Client: The target is a lipocalin-like domain-containing protein from Pseudomonadota.

Target sequence: MSAAHKMTGLLVCLLPLALPAHAATDNRQLLGTWTLTASDNVNPDGSRLHLYGDDPQGTLNFDATGHYSLQIMSKVRPKFAANDKSKGTPEEYRATVVGTQCHFGTYTINEKDHTITMHVEHATYSNWEGANLTWPYTVDSERATFTVPHPSIGGPGVYGEIAYVRTH

Starting minibinder: SSSSSSEADEAYASFLFRMIRLLQEALENTDDEEDRKIARKMLRMVVEMYQRFAKSQGDDDYYAQ

The two are predicted to dock like this:
Amino acid sequence: MSAAHKMTGLLVCLLPLALPAHAATDNRQLLGTWTLTASDNVNPDGSRLHLYGDDPQGTLNFDATGHYSLQIMSKVRPKFAANDKSKGTPEEYRATVVGTQCHFGTYTINEKDHTITMHVEHATYSNWEGANLTWPYTVDSERATFTVPHPSIGGPGVYGEIAYVRTH
Amino acid sequence: SSSSSSEADEAYASFLFRMIRLLQEALENTDDEEDRKIARKMLRMVVEMYQRFAKSQGDDDYYAQ
């Protein structure tokens, strides 16, 4: 039985959410550089896990040639006591790895679905290399918000929410 | 063949993505706490539907965030 047979019941549940008129969004609205303001997982009970702390740092760039780059860092990361990357303590390595995420590659936008798909070429967490990440998004002249419907951490019903403001 | 099943699966995923986006936009634009609670509950339900669908397609992937 295909997933298509389940759509009819859900559509009825959504009728009260009659949509306001929306301006068509094209891929140019996402172009440029964005400054990270939040990166959270939202649990089924509505509570939030701030994946990179309360003041995450990062940028996201979408260029006109179809390439993107993403960098996220927890603001609270240790300096290495030895001042030598090859001589960190286990906790220094762990906190640095857990507190950072960088990846880049190409992207495509589906304007009908209002989603962006990032085709990950390389990532600091190499398990994500070759992945295609599809994120529903909202955007205006100043803000962009991405929904991660299948985040790497958490159980059923957990979703990610990544918020940005345009870098000026 | 599975061609019509694949088209139905693509349409279902497309529908779920559009619903997620609309519910997220509603949460961003709604100040009434009761309406927000309803929208969060609906968004959670749609996210769970997507996760079940993705698993049925063999997609257990861990997504970057």

Consultant: Every structure and binding outcome here is a computed prediction, with nothing measured in an experiment.

Client: How does the binder mutant Q24R+L43W+E48L fare?

Consultant: On the binder's first helix, Q24 hydrogen-bonds to target E161; on its second, L43 and E48 rest against target Y159 and G157. The mutant is far inferior by the score and has no reliable pose. Arginine or tryptophan may crowd the target's strands, but no substitution can be singled out. The starting design remains our template.

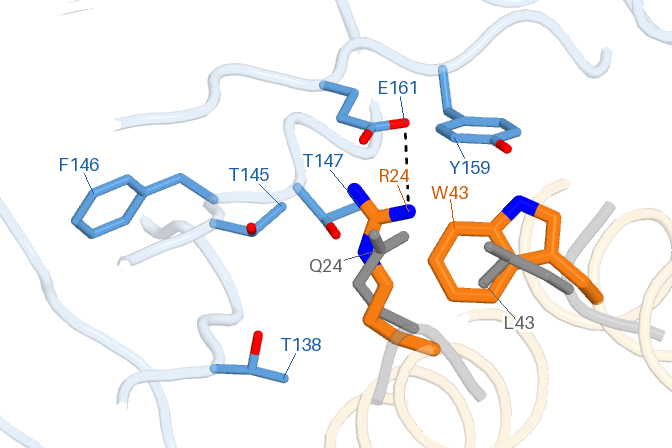
Q24R+L43W near target T145, Y159 and E161, with old side chains gray, new ones orange and target residues blue. In every panel, a dashed line is a polar contact in that particular model; only those that persist from model to model count as bonds in the text.

Client: What about S14T+E25D+F53Y?

Consultant: Binder S14 hydrogen-bonds to target D113, E25 grazes target T138, and F53 has no lasting contact. The combination is computed to be strongly unfavorable, leaving the binder's placement uncertain. Threonine and aspartate suit helices less well than the residues they replace, which might unsettle the first helix.

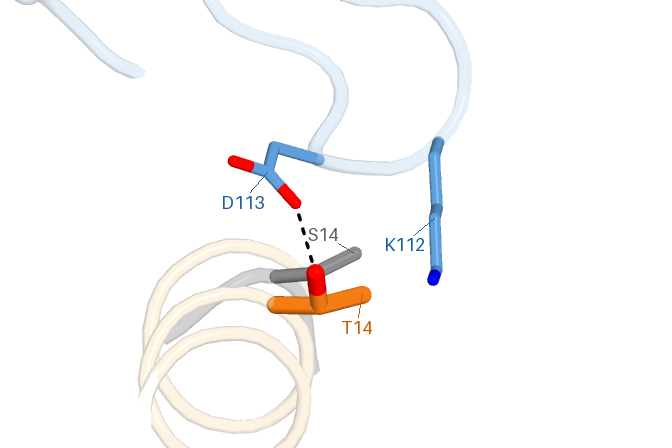
S14T beside target K112 and D113.

Client: And F17Y+Y63R+A64G?

Consultant: F17, in the first helix, lies on target T115, T134 and P136. In the binder's tail, Y63 contacts target L133 and H150 and bonds through its backbone to S152, while A64 only skims the surface. This mutant is superior by the score and becomes the template. Y17 keeps the same packing, R63 makes only faint contact, and G64 gains a backbone hydrogen bond with target H150. Glycine's flexibility may help the tail fit that loop, though the credit belongs to the set.

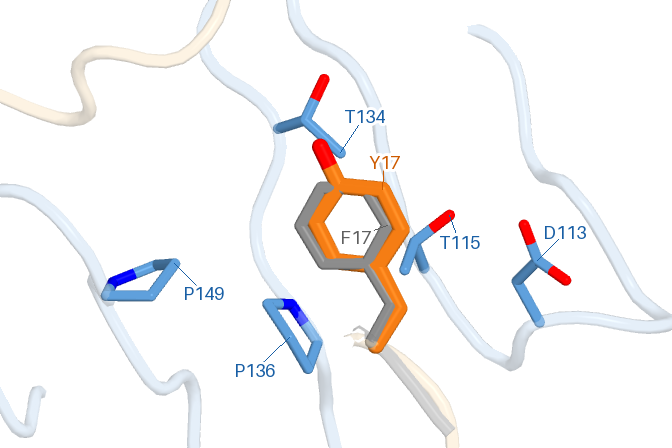
F17Y with target T115, T134 and P136.

Client: What does Q24M+Y50F do?

Consultant: Binder Q24 now leans on target T145, and Y50, in the second helix, on target P149 and H150. The pair is computed to be favorable, and both are carried forward. M24 spreads across target P136, Y137, T138, T145, F146 and T147, while F50 keeps its partners. Binder E28 loses a hydrogen bond to target T145. A flexible, nonpolar methionine plausibly suits the proline ring and threonine methyl groups, although its effect is not isolated.

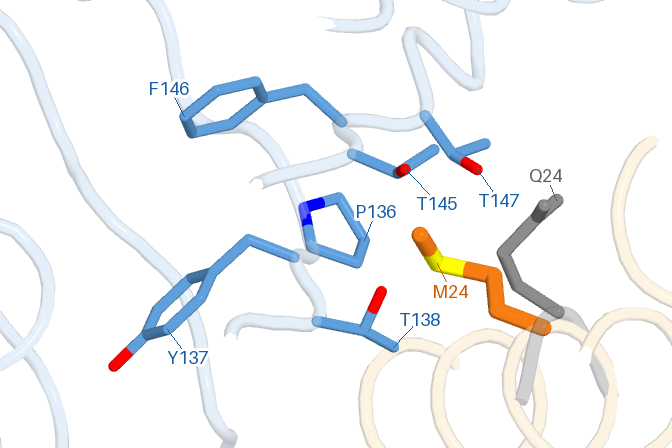
Q24M among target P136, T138, T145 and T147, with the old binder laid onto the new pose.

Client: How about Y62A+Q65G in the tail?

Consultant: Y62 covers target H150, P151 and S152. Q65 hydrogen-bonds to target S39 and S152 and nestles against L51, V148 and I162. By the score this is far inferior, and no dependable pose emerges. Removing both side chains at once probably costs this template its tail anchorage.

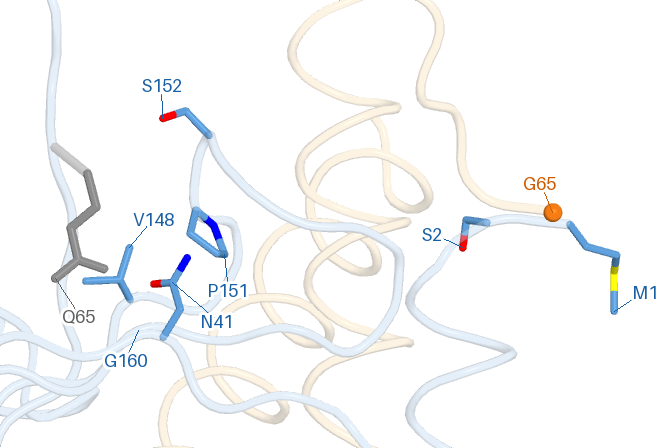
Q65G near target V148, P151 and S152, with the mutant laid onto the template's pose.

Client: What happens with S14P+M24E+E25A?

Consultant: S14 bonds to target D113, M24 spans the strands around target P136 and T147, and E25 brushes target T138. The change is computed to be highly unfavorable. P14 touches D113 without the hydrogen bond, E24 retreats to target T147, hydrogen-bonding there, and A25 has no steady partner. Proline may distort the helix, and a charged glutamate seems a poor replacement for methionine's broad packing.

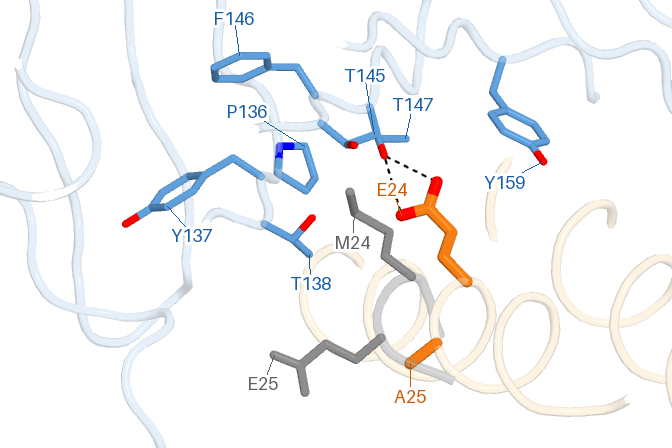
M24E+E25A facing target P136, T138 and T147.

Client: And R21H+Y62A+Q65G?

Consultant: R21, in the first helix, sits against target H114, while Y62 and Q65 hold the tail around target S152. This mutant is far inferior by the score, with no trustworthy placement. The tail pair does that alone, so we learn little about histidine.

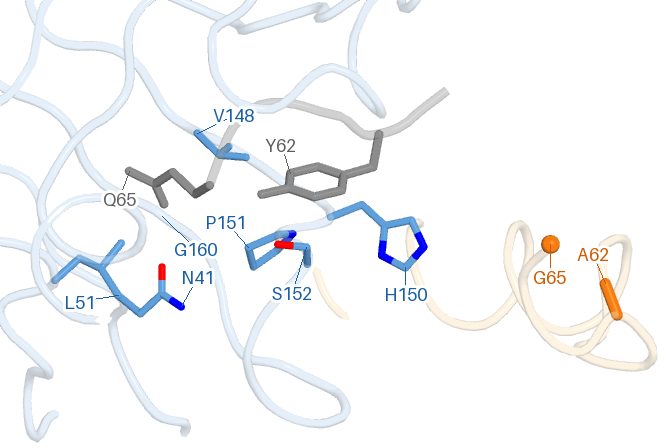
Y62A+Q65G near target L51, H150 and S152, with the mutant overlaid on the template's pose.

Client: What comes of I20Q+E48D+F50H?

Consultant: I20 contacts target P136, T147 and P149; E48 meets target G157; F50 lies on target P149 and H150. The result is computed to be very unfavorable, and the pose is unresolved. Making binder positions 20 and 50 more polar likely spoils the nonpolar cover over the target's prolines.

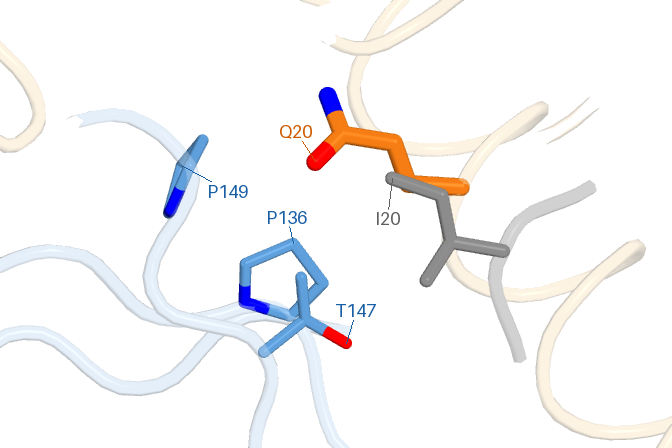
I20Q with target P136, T147 and P149.

Client: How does D9Y+E48D compare?

Consultant: D9, early in the first helix, has no regular partner, and E48 touches target G157. The mutant is inferior by the score. Neither new residue holds a contact, and binder V47 also leaves G157. Aspartate may be too short to reach that loop, although Y9 could matter indirectly.

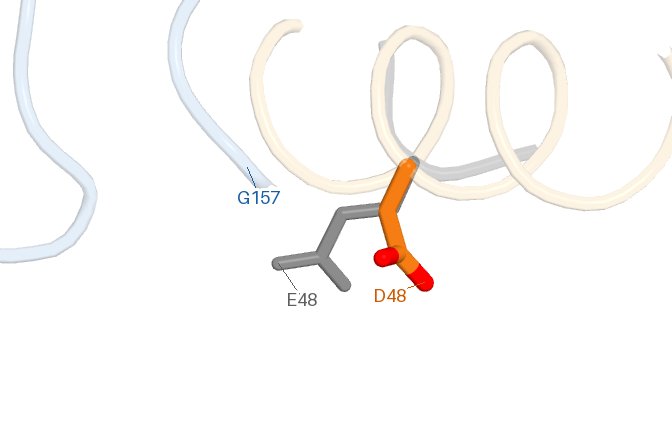
E48D beside target G157.

Client: What about L22K+Y62A+Q65G?

Consultant: L22, in the first helix, scarcely reaches target A18; Y62 rests on target H150 and Q65 bonds to target S39. This is computed to be strongly unfavorable, without a credible pose. The paired tail substitutions again suffice to explain it, masking any effect of lysine.

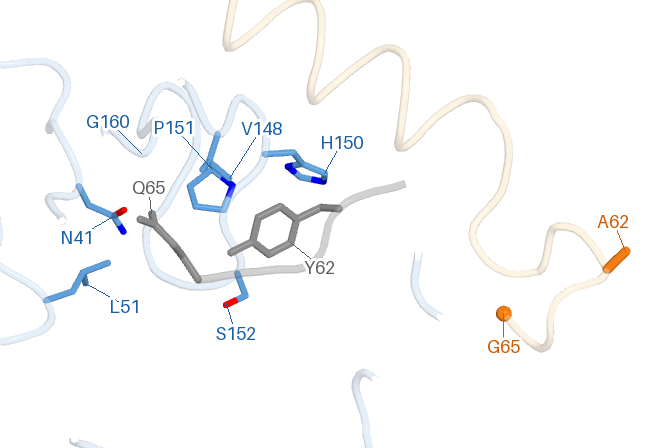
Y62A+Q65G by target V148, H150 and P151, with the mutant placed on the template's pose.

Client: And R21H+L27I+E28K, along the first helix?

Consultant: R21 contacts target H114, L27 has no stable contact, and E28 hydrogen-bonds to target T138. Superior by the score, this mutant becomes the template. H21 stays on H114 and adds a hydrogen bond to the backbone of target Y137. K28 forms a salt bridge with target D140, while I27 stays off the interface. Either new polar link could account for the gain, and lysine's charge should suit this acidic spot.

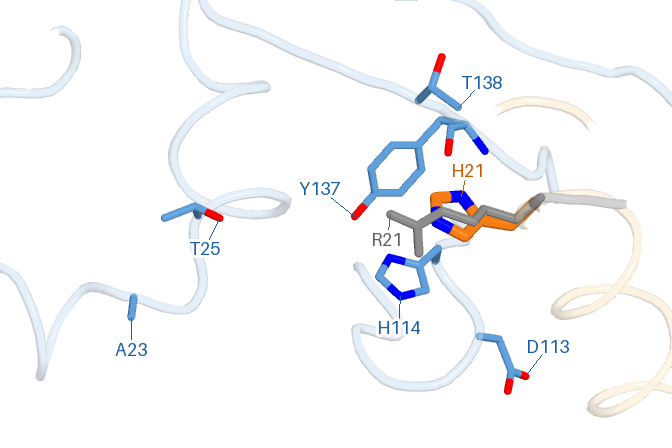
R21H among target D113, H114 and Y137.

Client: What does S2L+R44M+Q65G give?

Consultant: Binder S2 has no steady contact, R44 on the second helix bonds to the backbone of target P44, and Q65 reaches target S39, L51, V148 and I162. The score is essentially unchanged, so the template stays. L2 remains free, M44 lies against target P44 and G157, and G65 makes only glancing contacts. Either Q65 is dispensable in this template or the new packing offsets its loss.

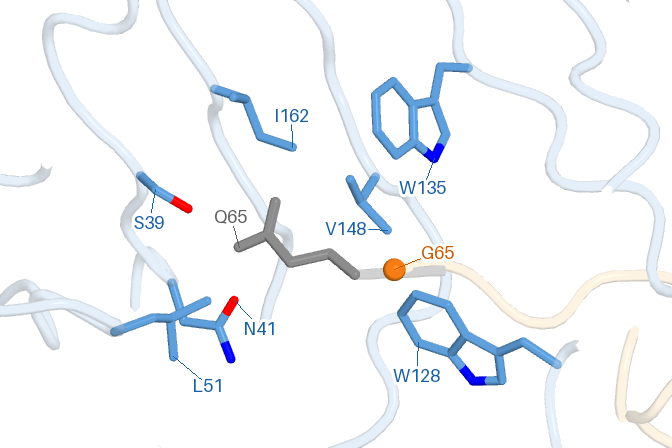
Q65G with target S39, L51, V148 and I162.

Client: How about D61S+Y62S?

Consultant: In this template, these tail residues only graze target N132 and H150, respectively. The pair is computed to be neutral and is not kept. Neither serine engages the target, and the old side chains probably contribute little now.

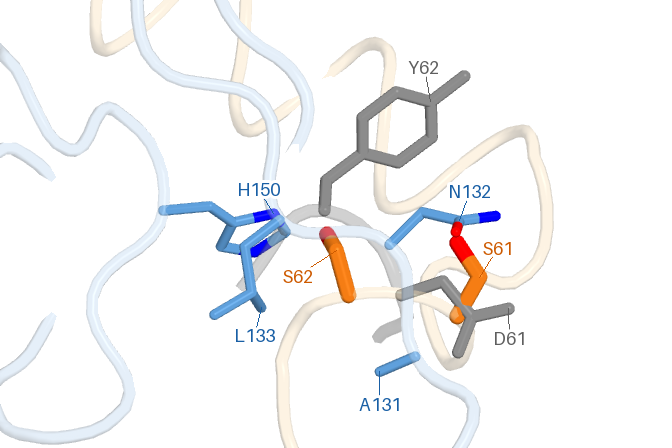
D61S+Y62S near target N132, L133 and H150.

Client: What of H21L+E25H+R44Y?

Consultant: H21 and R44 bond to the target backbone at Y137 and P44, and E25 rests on target T138. The mutant is far inferior by the score. L21 and Y44 still pack against the target, but both hydrogen bonds vanish, H25 loses contact and the binder shifts. Since methionine is tolerated at binder position 44, I suspect the first-helix changes or tyrosine's bulk more than the lost bond to target P44.

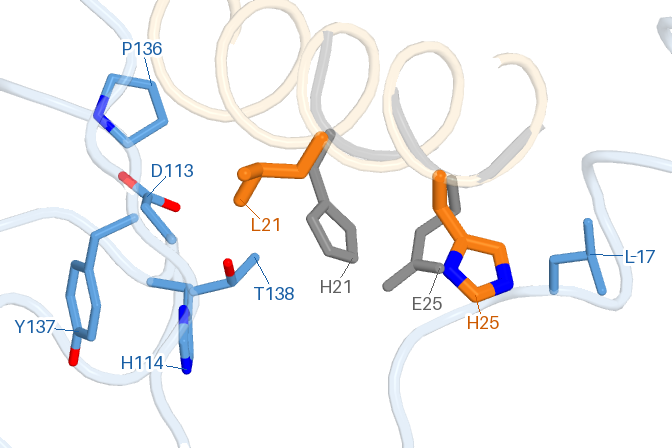
H21L+E25H near target H114, Y137 and T138, with the old binder laid onto the new pose.

Client: And E25S+V47W?

Consultant: E25 touches target T138, and V47, in the second helix, sits against target P149 and Y159. This is computed to be unfavorable. S25 hardly reaches T138. W47 adds contacts with target P136, T147 and V148, including a hydrogen bond to T147, but binder I20 loses target T147 and binder F50 loses target H150. The large ring seems to gain its contacts at its neighbors' expense.

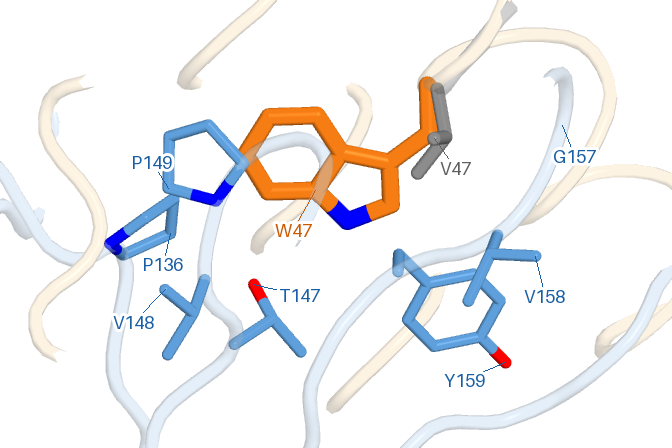
V47W among target P136, T147, P149 and Y159.

Client: Where does E48M+Q65N land?

Consultant: E48 meets target G157, and Q65 hydrogen-bonds to target S39 and S152. The mutant is about level by the score and is not adopted. M48 keeps the G157 contact, whereas N65 only skims the surface. That suggests reach matters more than charge at binder position 48, and that this template can spare Q65's bonds.

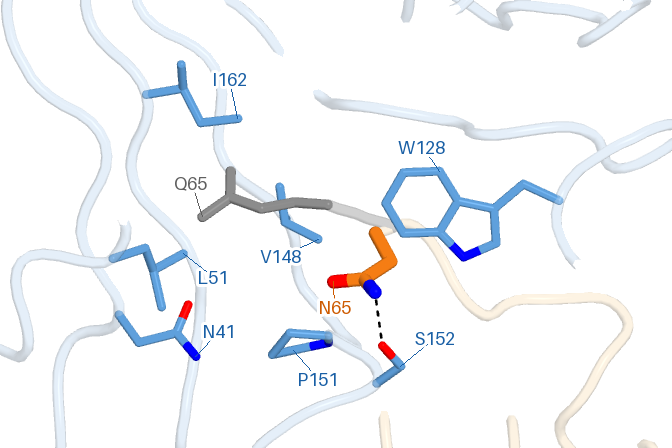
Q65N beside target L51, V148, S152 and I162.

Client: What happens with L43V+Q51I+D61S?

Consultant: L43 leans on target Y159, and D61 brushes target N132. Q51, in the second helix, hydrogen-bonds to the target backbone at P149, G157 and V158. The set is computed to be unfavorable. V43 retains Y159 and S61 gains a backbone bond with target T134, but I51 keeps only packing against target H150, and binder F50 loses its contacts. Isoleucine's side chain cannot hydrogen-bond as glutamine's amide does, a likely cause.

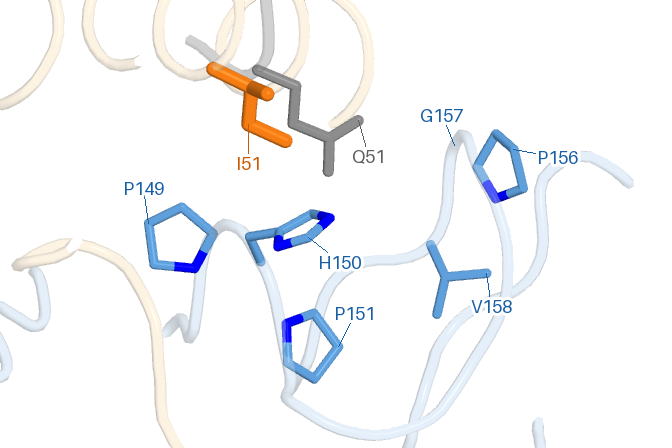
Q51I with target P149, H150, G157 and V158.

Client: How does K28M+R40M+Y62E fare?

Consultant: K28 forms a salt bridge with target D140. R40, on the second helix, forms one with target E161, despite lying near target R48. Y62 lightly touches target H150. By the score, the mutant is inferior. The pose moves, with M28 against target R143, M40 out of contact and E62 just reaching target N132. Losing both salt bridges plausibly loosens the alignment of the helices.

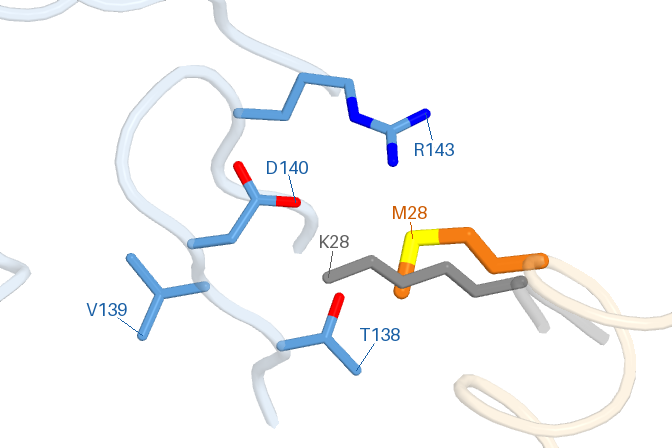
K28M near target T138, D140 and R143.

Client: And K55E+Y62A?

Consultant: K55, on the second helix, has no lasting partner, and Y62 only grazes target H150. The change is computed to make no real difference, so the template stands. Neither new residue contacts the target steadily, consistent with both positions being peripheral here.

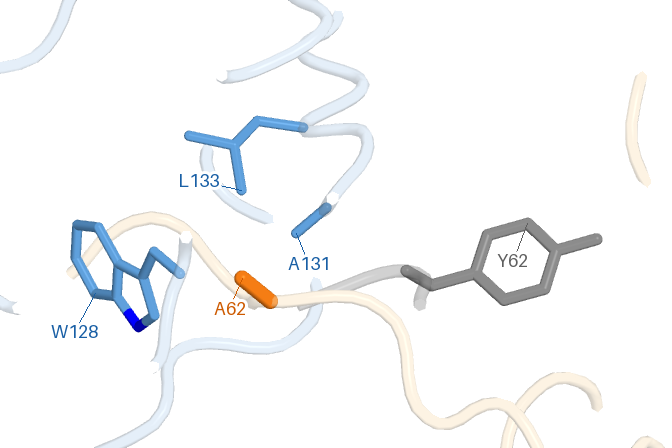
Y62A near target W128, A131 and L133, with the old binder laid onto the new pose.

Client: Which design is best overall?

Consultant: The one carrying F17Y+R21H+Q24M+L27I+E28K+Y50F+Y63R+A64G. It is far superior to the start by the score, with a confidently predicted interface.

Final sequence: SSSSSSEADEAYASFLYRMIHLLMEAIKNTDDEEDRKIARKMLRMVVEMFQRFAKSQGDDDYRGQ

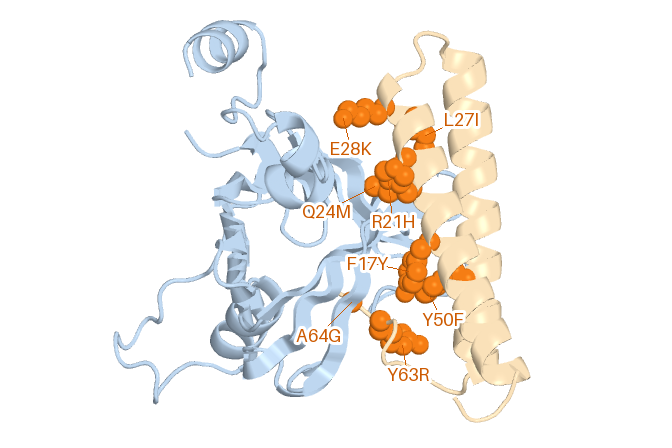
The whole final complex, with the target pale blue, the binder pale orange and side chains that differ from the start as orange spheres.

Client: So what does this target want from a binder?

Consultant: The predictions favor a nonpolar center bordered by polar links. On the binder's first helix, that means an aromatic ring at 17, isoleucine at 20 and methionine at 24, covering the target's strands around P136 and T147. Beside them, S14 bonds to target D113, H21 to the backbone of target Y137, and a positive K28 pairs with target D140.

On the second helix, they favor R40 opposite target E161, moderately sized nonpolar residues at 43 and 47 against target Y159, and phenylalanine at 50 over target P149 and H150. Binder position 48 appears to need enough length to reach target G157, and 51 an amide for the target's loop backbone. In the tail, G64 bonds backbone to backbone with target H150 and S152, while the side chains at 62 and 65 look replaceable separately in the final template.

The predictions disfavor mutants with charge at 24, polar residues at 20 and 50, tryptophan at 43 or 47, helix-weakening residues at 14, or both tail side chains at 62 and 65 removed. The same goes for losing the hydrogen bonds from 21 or 51, or both salt bridges. Because the substitutions come in groups, each single-position preference remains an inference.